Target, an ArnR1-like winged helix-turn-helix domain-containing protein from the TACK group: MTHEYRDRIYIRKDIILKLTEVGELNQTKLLSYCGLNIVKHKEILDDLEAKGFIEKFAEEWGSKSVTKYRVTEKGRQFSKMILEPYEEMFPRRGNKVS

Starting binder, a nanobody: QVQLQESGGGLVQAGGSLRLSCAASGRTSGIILMGWYRQAPGKERELVATIFNNGVPSYADSVRGRFTIARDNAKNTVYLQMNSLNPEDTAVYYCNATVFFPGRGVLKDYWGQGTQVTVSS

Modelled complex:
């Protein structure tokens, strides 16, 4: 592990918690609000989706459709059972996003 | 590393039942989630059912009420009881385990080789 990078589990928690707080966000806003870089961190977002912790949906805006993300029930359970206890045991100390 | 061995697939008539098993071996202590995905010919792999290490299950809408996932922690084995099968359930069923490595905060997936389920009309 490189201590120069934010632990990737905190990244997963930030994504899930931000979606829980806001309800839904497009990819650009989600990454921005979580302090993430698309080149480095898109794979984490894709993995959360592939595991069913978050999901994409289309929102209609006039004649156009915007793709957004939201957390699933499975994702909320993952946060409660794994992510929250992990951070209680290992609180972050201002590590940079990696 | 985790190895997954599926069993219980086969041919069954519509309305019938099958029970799939998936035994995990190797370094299983970090498994937080196990489950089943399936892939029908010409389709993408889809989630069927998962179960967390504390026994909480989750199901795809298409199988809710017909399929039941259960876990035997002593044997590191998950089961998928499939009832009221129809031809649309025909697919290769893959076992999946997600391992959490707390030191690095990393999730890693392991997959079985798949077991064929064929439902004839």

The site is largely helical. The binder's CDR1 and CDR2 rest against a patch around target K74, F78, M81 and I82, while CDR3 reaches target I9, R12, K51 and Y86. Numbering is sequential along each chain, not by an antibody scheme. All structures and shifts in binding here are computed, and none is measured. Each variant changes the reference, the best binder so far.

Binder F52 packs on target K74, Q77, F78 and M81, binder V56 grazes target Q77, and binder D109 forms a salt bridge with target K51. Does F52W/V56Q/D109Q enhance modelled binding?

Prediction: No, it reduces binding, and no reliable pose emerges. Tryptophan may crowd the patch, and glutamine at 109 gives up a charge pair.

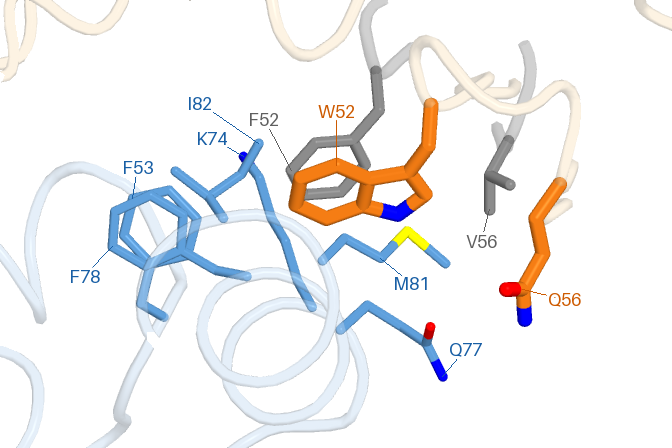
F52W and V56Q near target K74, Q77, F78 and M81, with old side chains gray, new ones orange and target residues blue. Throughout, dashed lines are the polar contacts of just the one model drawn; the text counts only contacts that most of the models share.

Binder I32 rests on target F78 and I82, G105 skims target D7, I9 and Y86, and L107 meets target R12 and F78. Is the I32E/G105R/L107F version a better binder than the reference?

Prediction: No, it is poorer, with an uncertain placement. Putting a charge against nonpolar F78 and I82 is one plausible cost.

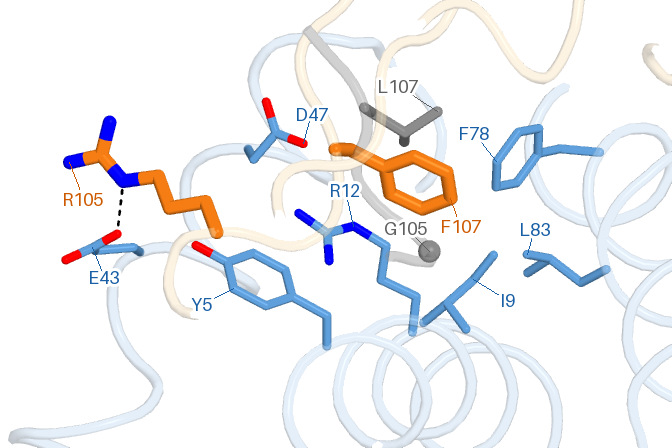
L107F and G105R near target I9, R12 and F78.

Binder R104 brushes target D7, and L107 lies against target R12 and F78. Could R104F/L107W tighten the computed hold?

Prediction: No, the hold is looser and the pose unresolved. Large rings may not fit these CDR3 positions.

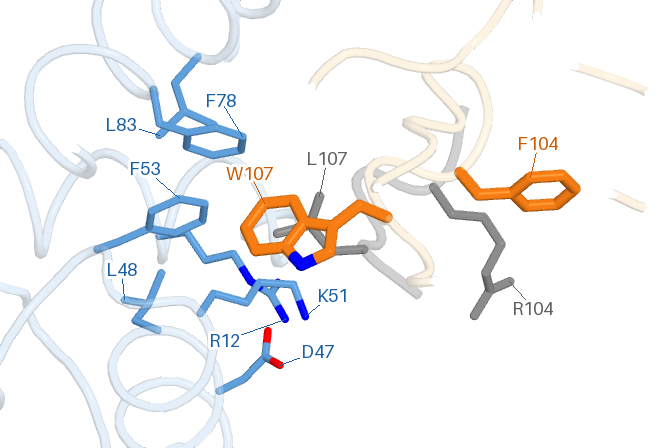
L107W and R104F near target R12, F53 and F78.

Binder P102 hydrogen-bonds through its backbone to target Y86, which binder G105 also skims. Is the expected effect of P102V/G105L on affinity enhancing, neutral or detrimental?

Prediction: Detrimental, with no dependable pose. Replacing both proline and glycine could reshape the loop.

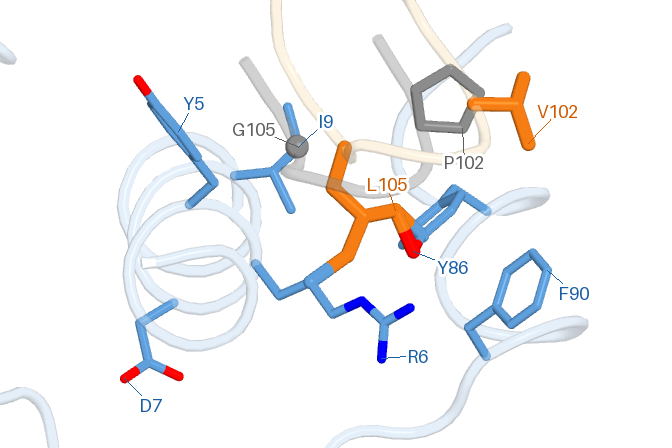
G105L and P102V near target I9, Y86 and F90.

Binder R104 and G105 lightly touch target D7, while D109 pairs with target K51 close to the like-charged D47. Is modelled binding lower or higher after R104K/G105L/D109E?

Prediction: Lower, and the binder is not reliably placed. All charges are preserved, so side-chain size or shape is the likelier problem.

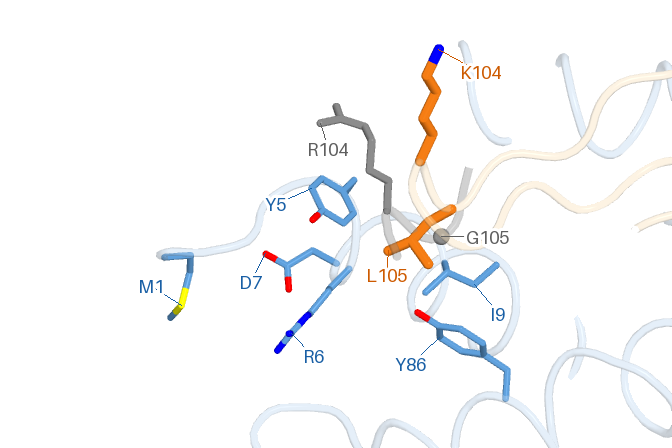
G105L and R104K near target D7, I9 and Y86.

Binder V56 grazes target Q77, and the backbone of P102 bonds to target Y86. Would V56T/P102K bind any differently from the reference?

Prediction: Yes, far more strongly, and it becomes the reference. Binder K102 packs on target M89, while T56 has no lasting contact. Lysine's long carbon stem may suit this nonpolar surface, though the two changes are not tested apart.

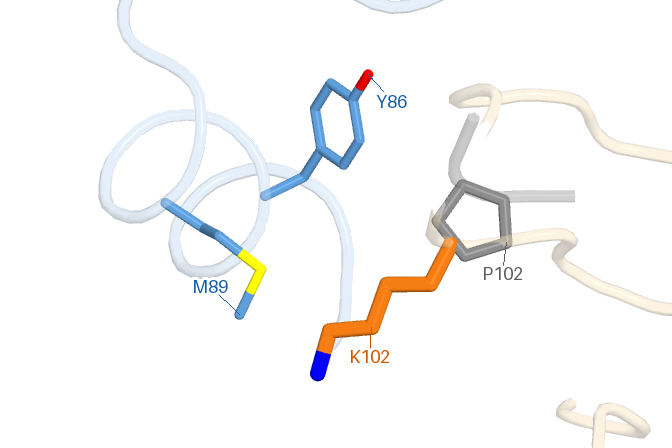
P102K near target Y86 and M89.

Binder F100 packs on target I9, I82 and Y86, and G103 just reaches target R6. Does F100L/G103Y enhance modelled binding?

Prediction: Yes, it enhances binding, and both changes carry forward. Binder L100 retains only target Y86, but Y103 packs on target F90 and bonds through its backbone to target R6. Binder K102 also meets F90, and the backbones of K102 and G105 bond to Y86. The loop appears to settle more fully around these aromatic residues.

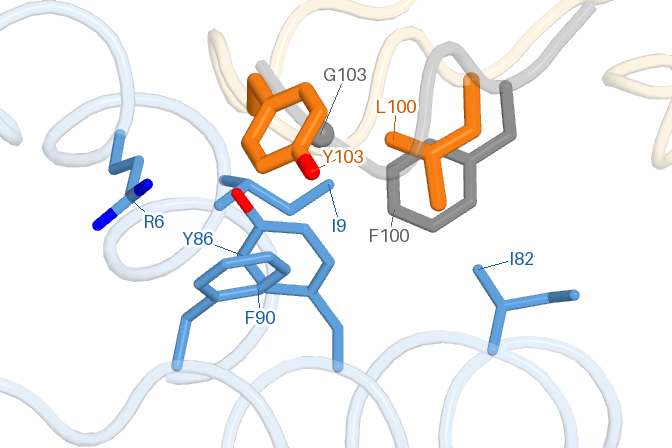
F100L and G103Y near target R6, Y86 and F90.

Binder N54 rests on target M81, L100 on target Y86, and Y103 engages target R6 and F90. Is the N54K/L100S/Y103F version a better binder?

Prediction: No, it is much poorer, with no credible pose. Serine would offer Y86 little nonpolar surface, although the other changes may contribute.

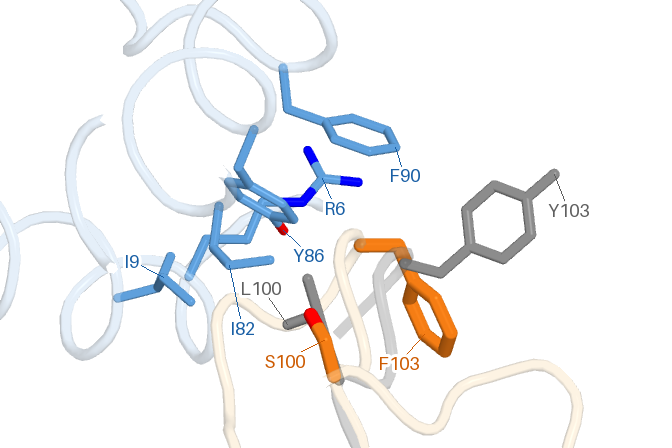
Y103F and L100S laid onto the reference pose, near target R6, Y86 and F90.

Binder F52 covers target K74, Q77, F78 and M81, Y103 meets target R6 and F90, and G105 bonds to target Y86. Could F52E/Y103F/G105L tighten the computed hold?

Prediction: No, the hold is far looser and the placement uncertain. Glutamate probably makes a poor substitute for a ring against F78 and M81.

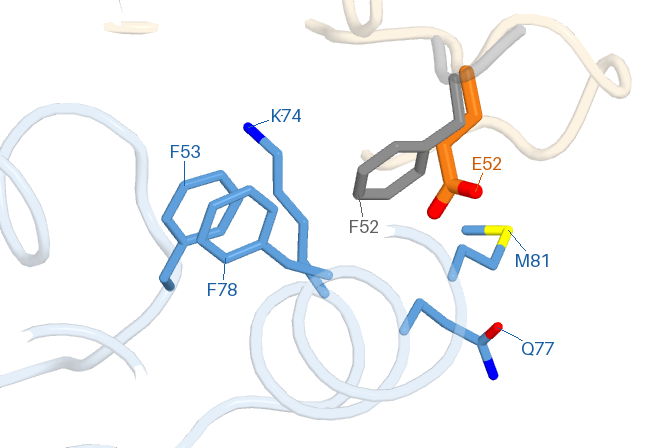
F52E laid onto the reference pose, near target K74, F78 and M81.

Binder L33 touches target F53 and K74, L107 touches target I9 and R12, and D109 pairs with target K51. Is L33R/L107I/D109F expected to be enhancing, neutral or detrimental?

Prediction: Strongly detrimental, leaving no reliable pose. Arginine may be repelled by K74, and phenylalanine cannot form the salt bridge.

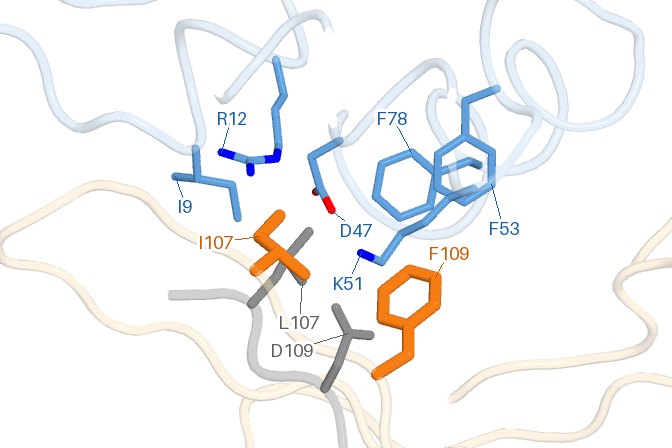
L107I and D109F near target I9, R12, D47 and K51.

Binder T98 lies against target K51, Y103 against target R6 and F90, and L107 against target I9 and R12. Is modelled binding lower or higher after T98K/Y103V/L107I?

Prediction: Much lower, in a different pose. Binder K98 now packs on target I82, and V103 only skims target Y5 and R8. Binder I107 keeps its partners and adds a backbone bond to K51. Repulsion between the lysines and loss of the ring at 103 could each drive the shift.

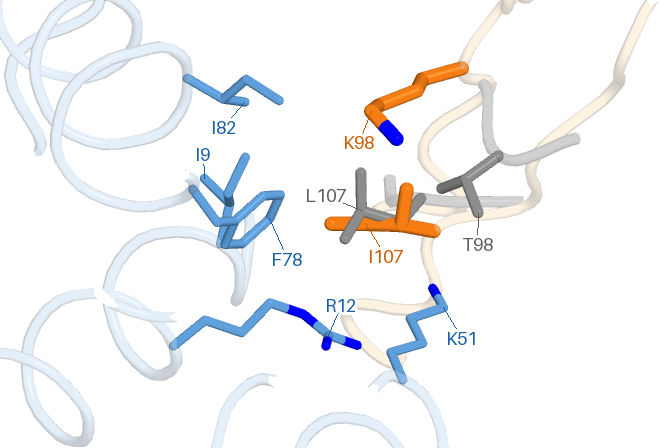
L107I and T98K near target I9, R12, K51 and I82.

Binder G105 makes a backbone bond to target Y86, and D109 a salt bridge with target K51. Would G105E/D109N bind any differently?

Prediction: Yes, far more weakly, with the pose unresolved. The loop may need glycine's small size, and asparagine lacks the charge that complements K51.

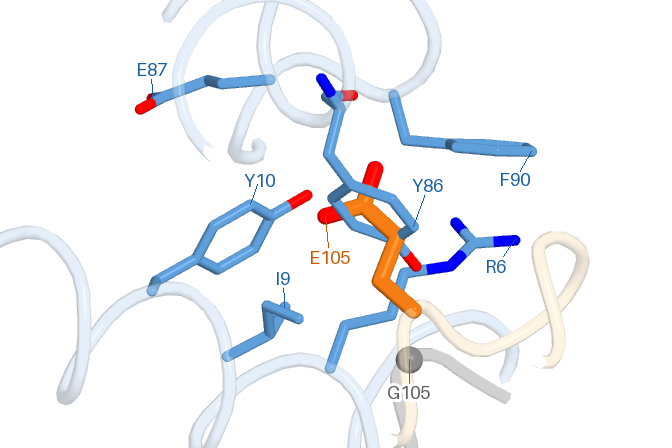
G105E laid onto the reference pose, near target I9, Y86 and E87.

Binder L33 contacts target F53 and K74, K102 contacts target Y86 and F90, and L107 contacts target I9 and R12. Does L33I/K102Y/L107D enhance modelled binding?

Prediction: No, it greatly reduces binding. Binder I33 adds target F78, Y102 keeps both partners, and D107 forms salt bridges with target R12 and K51. Binder T50 loses a hydrogen bond to target K74 as Y37 gains one, and T98 leaves K51. These contacts do not readily explain the drop, though shedding water from aspartate may cost more than its salt bridges repay.

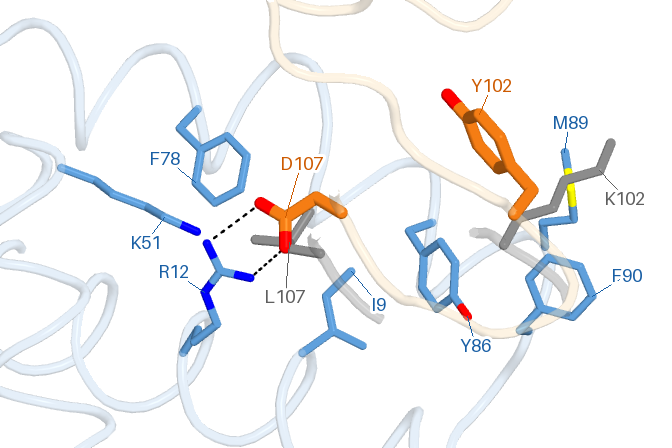
K102Y and L107D near target R12, K51, Y86 and F90.

Binder F52 sits on the target's F78 and M81 patch, Y103 engages target R6 and F90, and G105 bonds to target Y86. Is the F52G/Y103H/G105Y version a better binder?

Prediction: No, it is far poorer and cannot be placed with confidence. Glycine presumably leaves the patch uncovered, while tyrosine at 105 may crowd the loop.

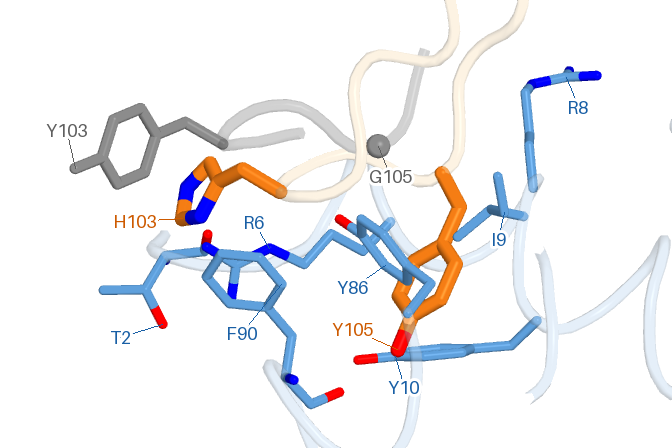
G105Y and Y103H laid onto the reference pose, near target R6, Y86 and F90.

Binder L33 packs on target F53 and K74, S58 on target K74, and Y103 meets target R6 and F90. Could L33I/S58D/Y103N tighten the computed hold?

Prediction: No, the hold is looser. Binder I33 keeps only F53, and D58 hardly reaches K74. Binder N103 preserves the backbone bond to R6 but loses F90, suggesting that the bond alone cannot replace the ring. Packing on target K51 and I9 also slips, although binder V106 gains target Y5.

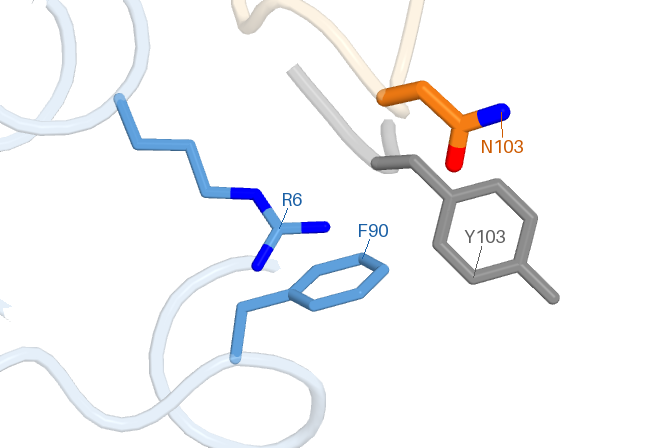
Y103N near target R6 and F90.

Binder S58 touches target K74, Y103 engages target R6 and F90, and R104 skims target Y5, R6 and Y86. Is S58Y/Y103G/R104G expected to be enhancing, neutral or detrimental?

Prediction: Strongly detrimental. Binder Y58 still meets K74, but both new glycines merely graze the target. The loop tip loses its packing and probably becomes too flexible.

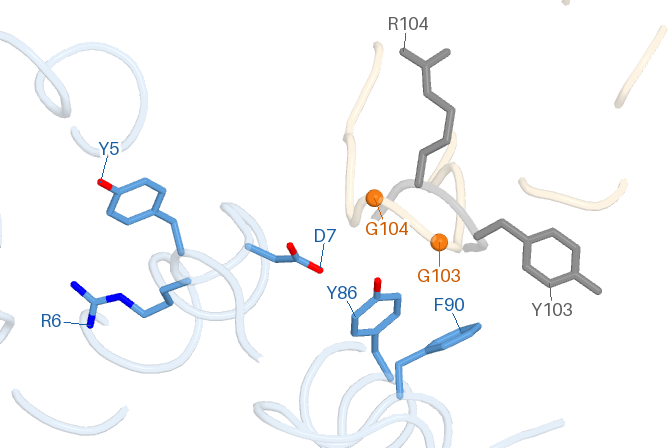
Y103G and R104G near target R6, Y86 and F90.

Binder Y103 meets target R6 and F90, R104 brushes target Y5, R6 and Y86, and G105 bonds to Y86. Is modelled binding lower or higher after Y103G/R104D/G105T?

Prediction: Much lower. Binder G103 and D104 make no sustained contact, and T105 only skims target R8 and R12. Binder L100 gains target I9, but K102 loses its bond to Y86 and L33 leaves target K74. The loop tip seems to have come unanchored.

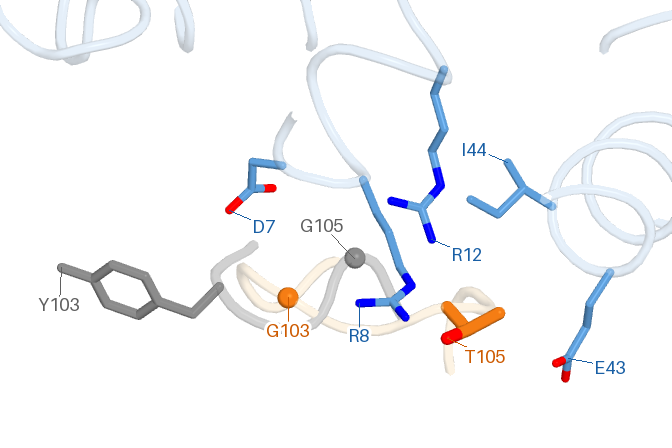
G105T and Y103G near target R8 and R12, with the old binder laid onto the new pose.

Binder S58 rests on target K74, F101 has no regular partner, and L107 packs on target I9 and R12. Would S58P/F101Y/L107I bind any differently?

Prediction: Yes, more strongly, and it becomes the reference. Binder I107 keeps the same partners, while P58 and Y101 make no steady contact. Binder V106 gains target Y5, T50 now bonds to K74 through its backbone, L33 leaves K74, and N54 leaves target M81. The contacts give no clear reason for the gain, which may come from loop shape.

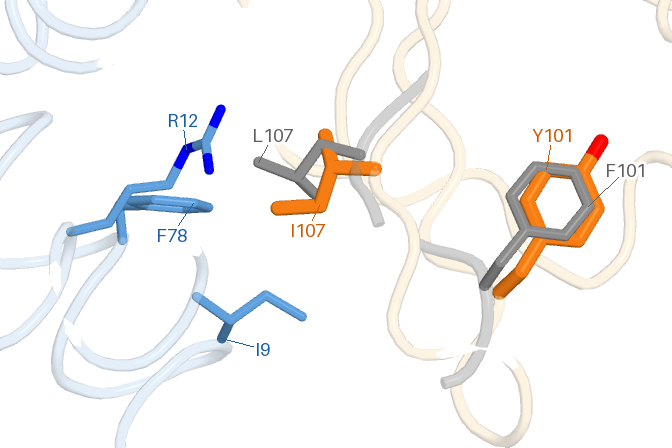
L107I and F101Y near target I9, R12 and F78.

Binder K102 bonds to target Y86 and packs on Y86 and F90, while R104 grazes target T2 and Y5. Does K102G/R104G enhance modelled binding?

Prediction: No, it reduces binding. Binder G102 keeps the backbone bond without the packing, and Y103 loses target R6 and F90. Gains at binder F52, L100 and G105 do not compensate. The removed side chains may help hold Y103 in place.

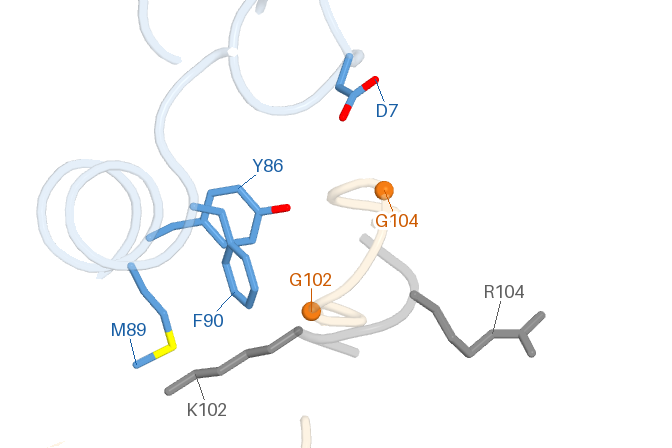
K102G and R104G near target D7, Y86 and F90.

The best design overall carries V56T/S58P/F100L/F101Y/P102K/G103Y/L107I. It has a confidently modelled interface and is predicted to bind far better than the start.

Final binder: QVQLQESGGGLVQAGGSLRLSCAASGRTSGIILMGWYRQAPGKERELVATIFNNGTPPYADSVRGRFTIARDNAKNTVYLQMNSLNPEDTAVYYCNATVLYKYRGVIKDYWGQGTQVTVSS

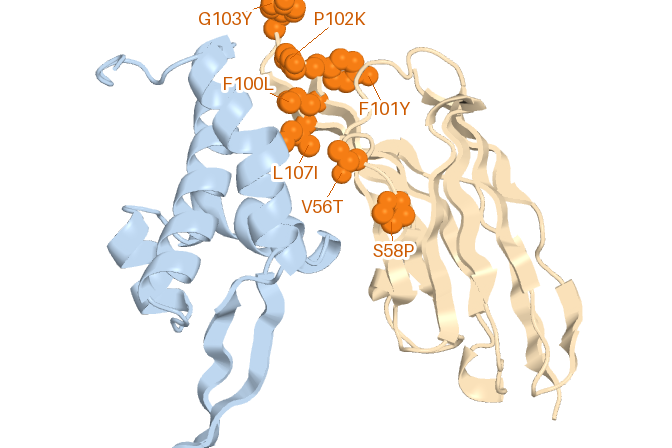
The final complex, with the target pale blue, the binder pale orange and side chains that differ from the start as orange spheres.

What does this target want from a binder? Every variant combines changes, so the preferences at single positions are inferences.

The predictions favor nonpolar cover on the target's F53, F78, M81 and I82 patch, supplied by phenylalanine at binder 52 and aliphatic residues at 32 and 33. Around target R6, Y86 and F90, they favor leucine at binder 100, lysine at 102, tyrosine at 103 and glycine at 105. Binder 107 suits isoleucine or leucine against target I9 and R12, and binder 109 suits aspartate opposite target K51. Binder Y37 and D61, both in the framework, add a hydrogen bond to the backbone of target A50 and a salt bridge with target K74.

The predictions disfavor every variant that replaces binder F52, Y103, G105 or D109. They also argue against charges on the nonpolar patch, large rings or aspartate at 107, and extra glycines at the CDR3 tip.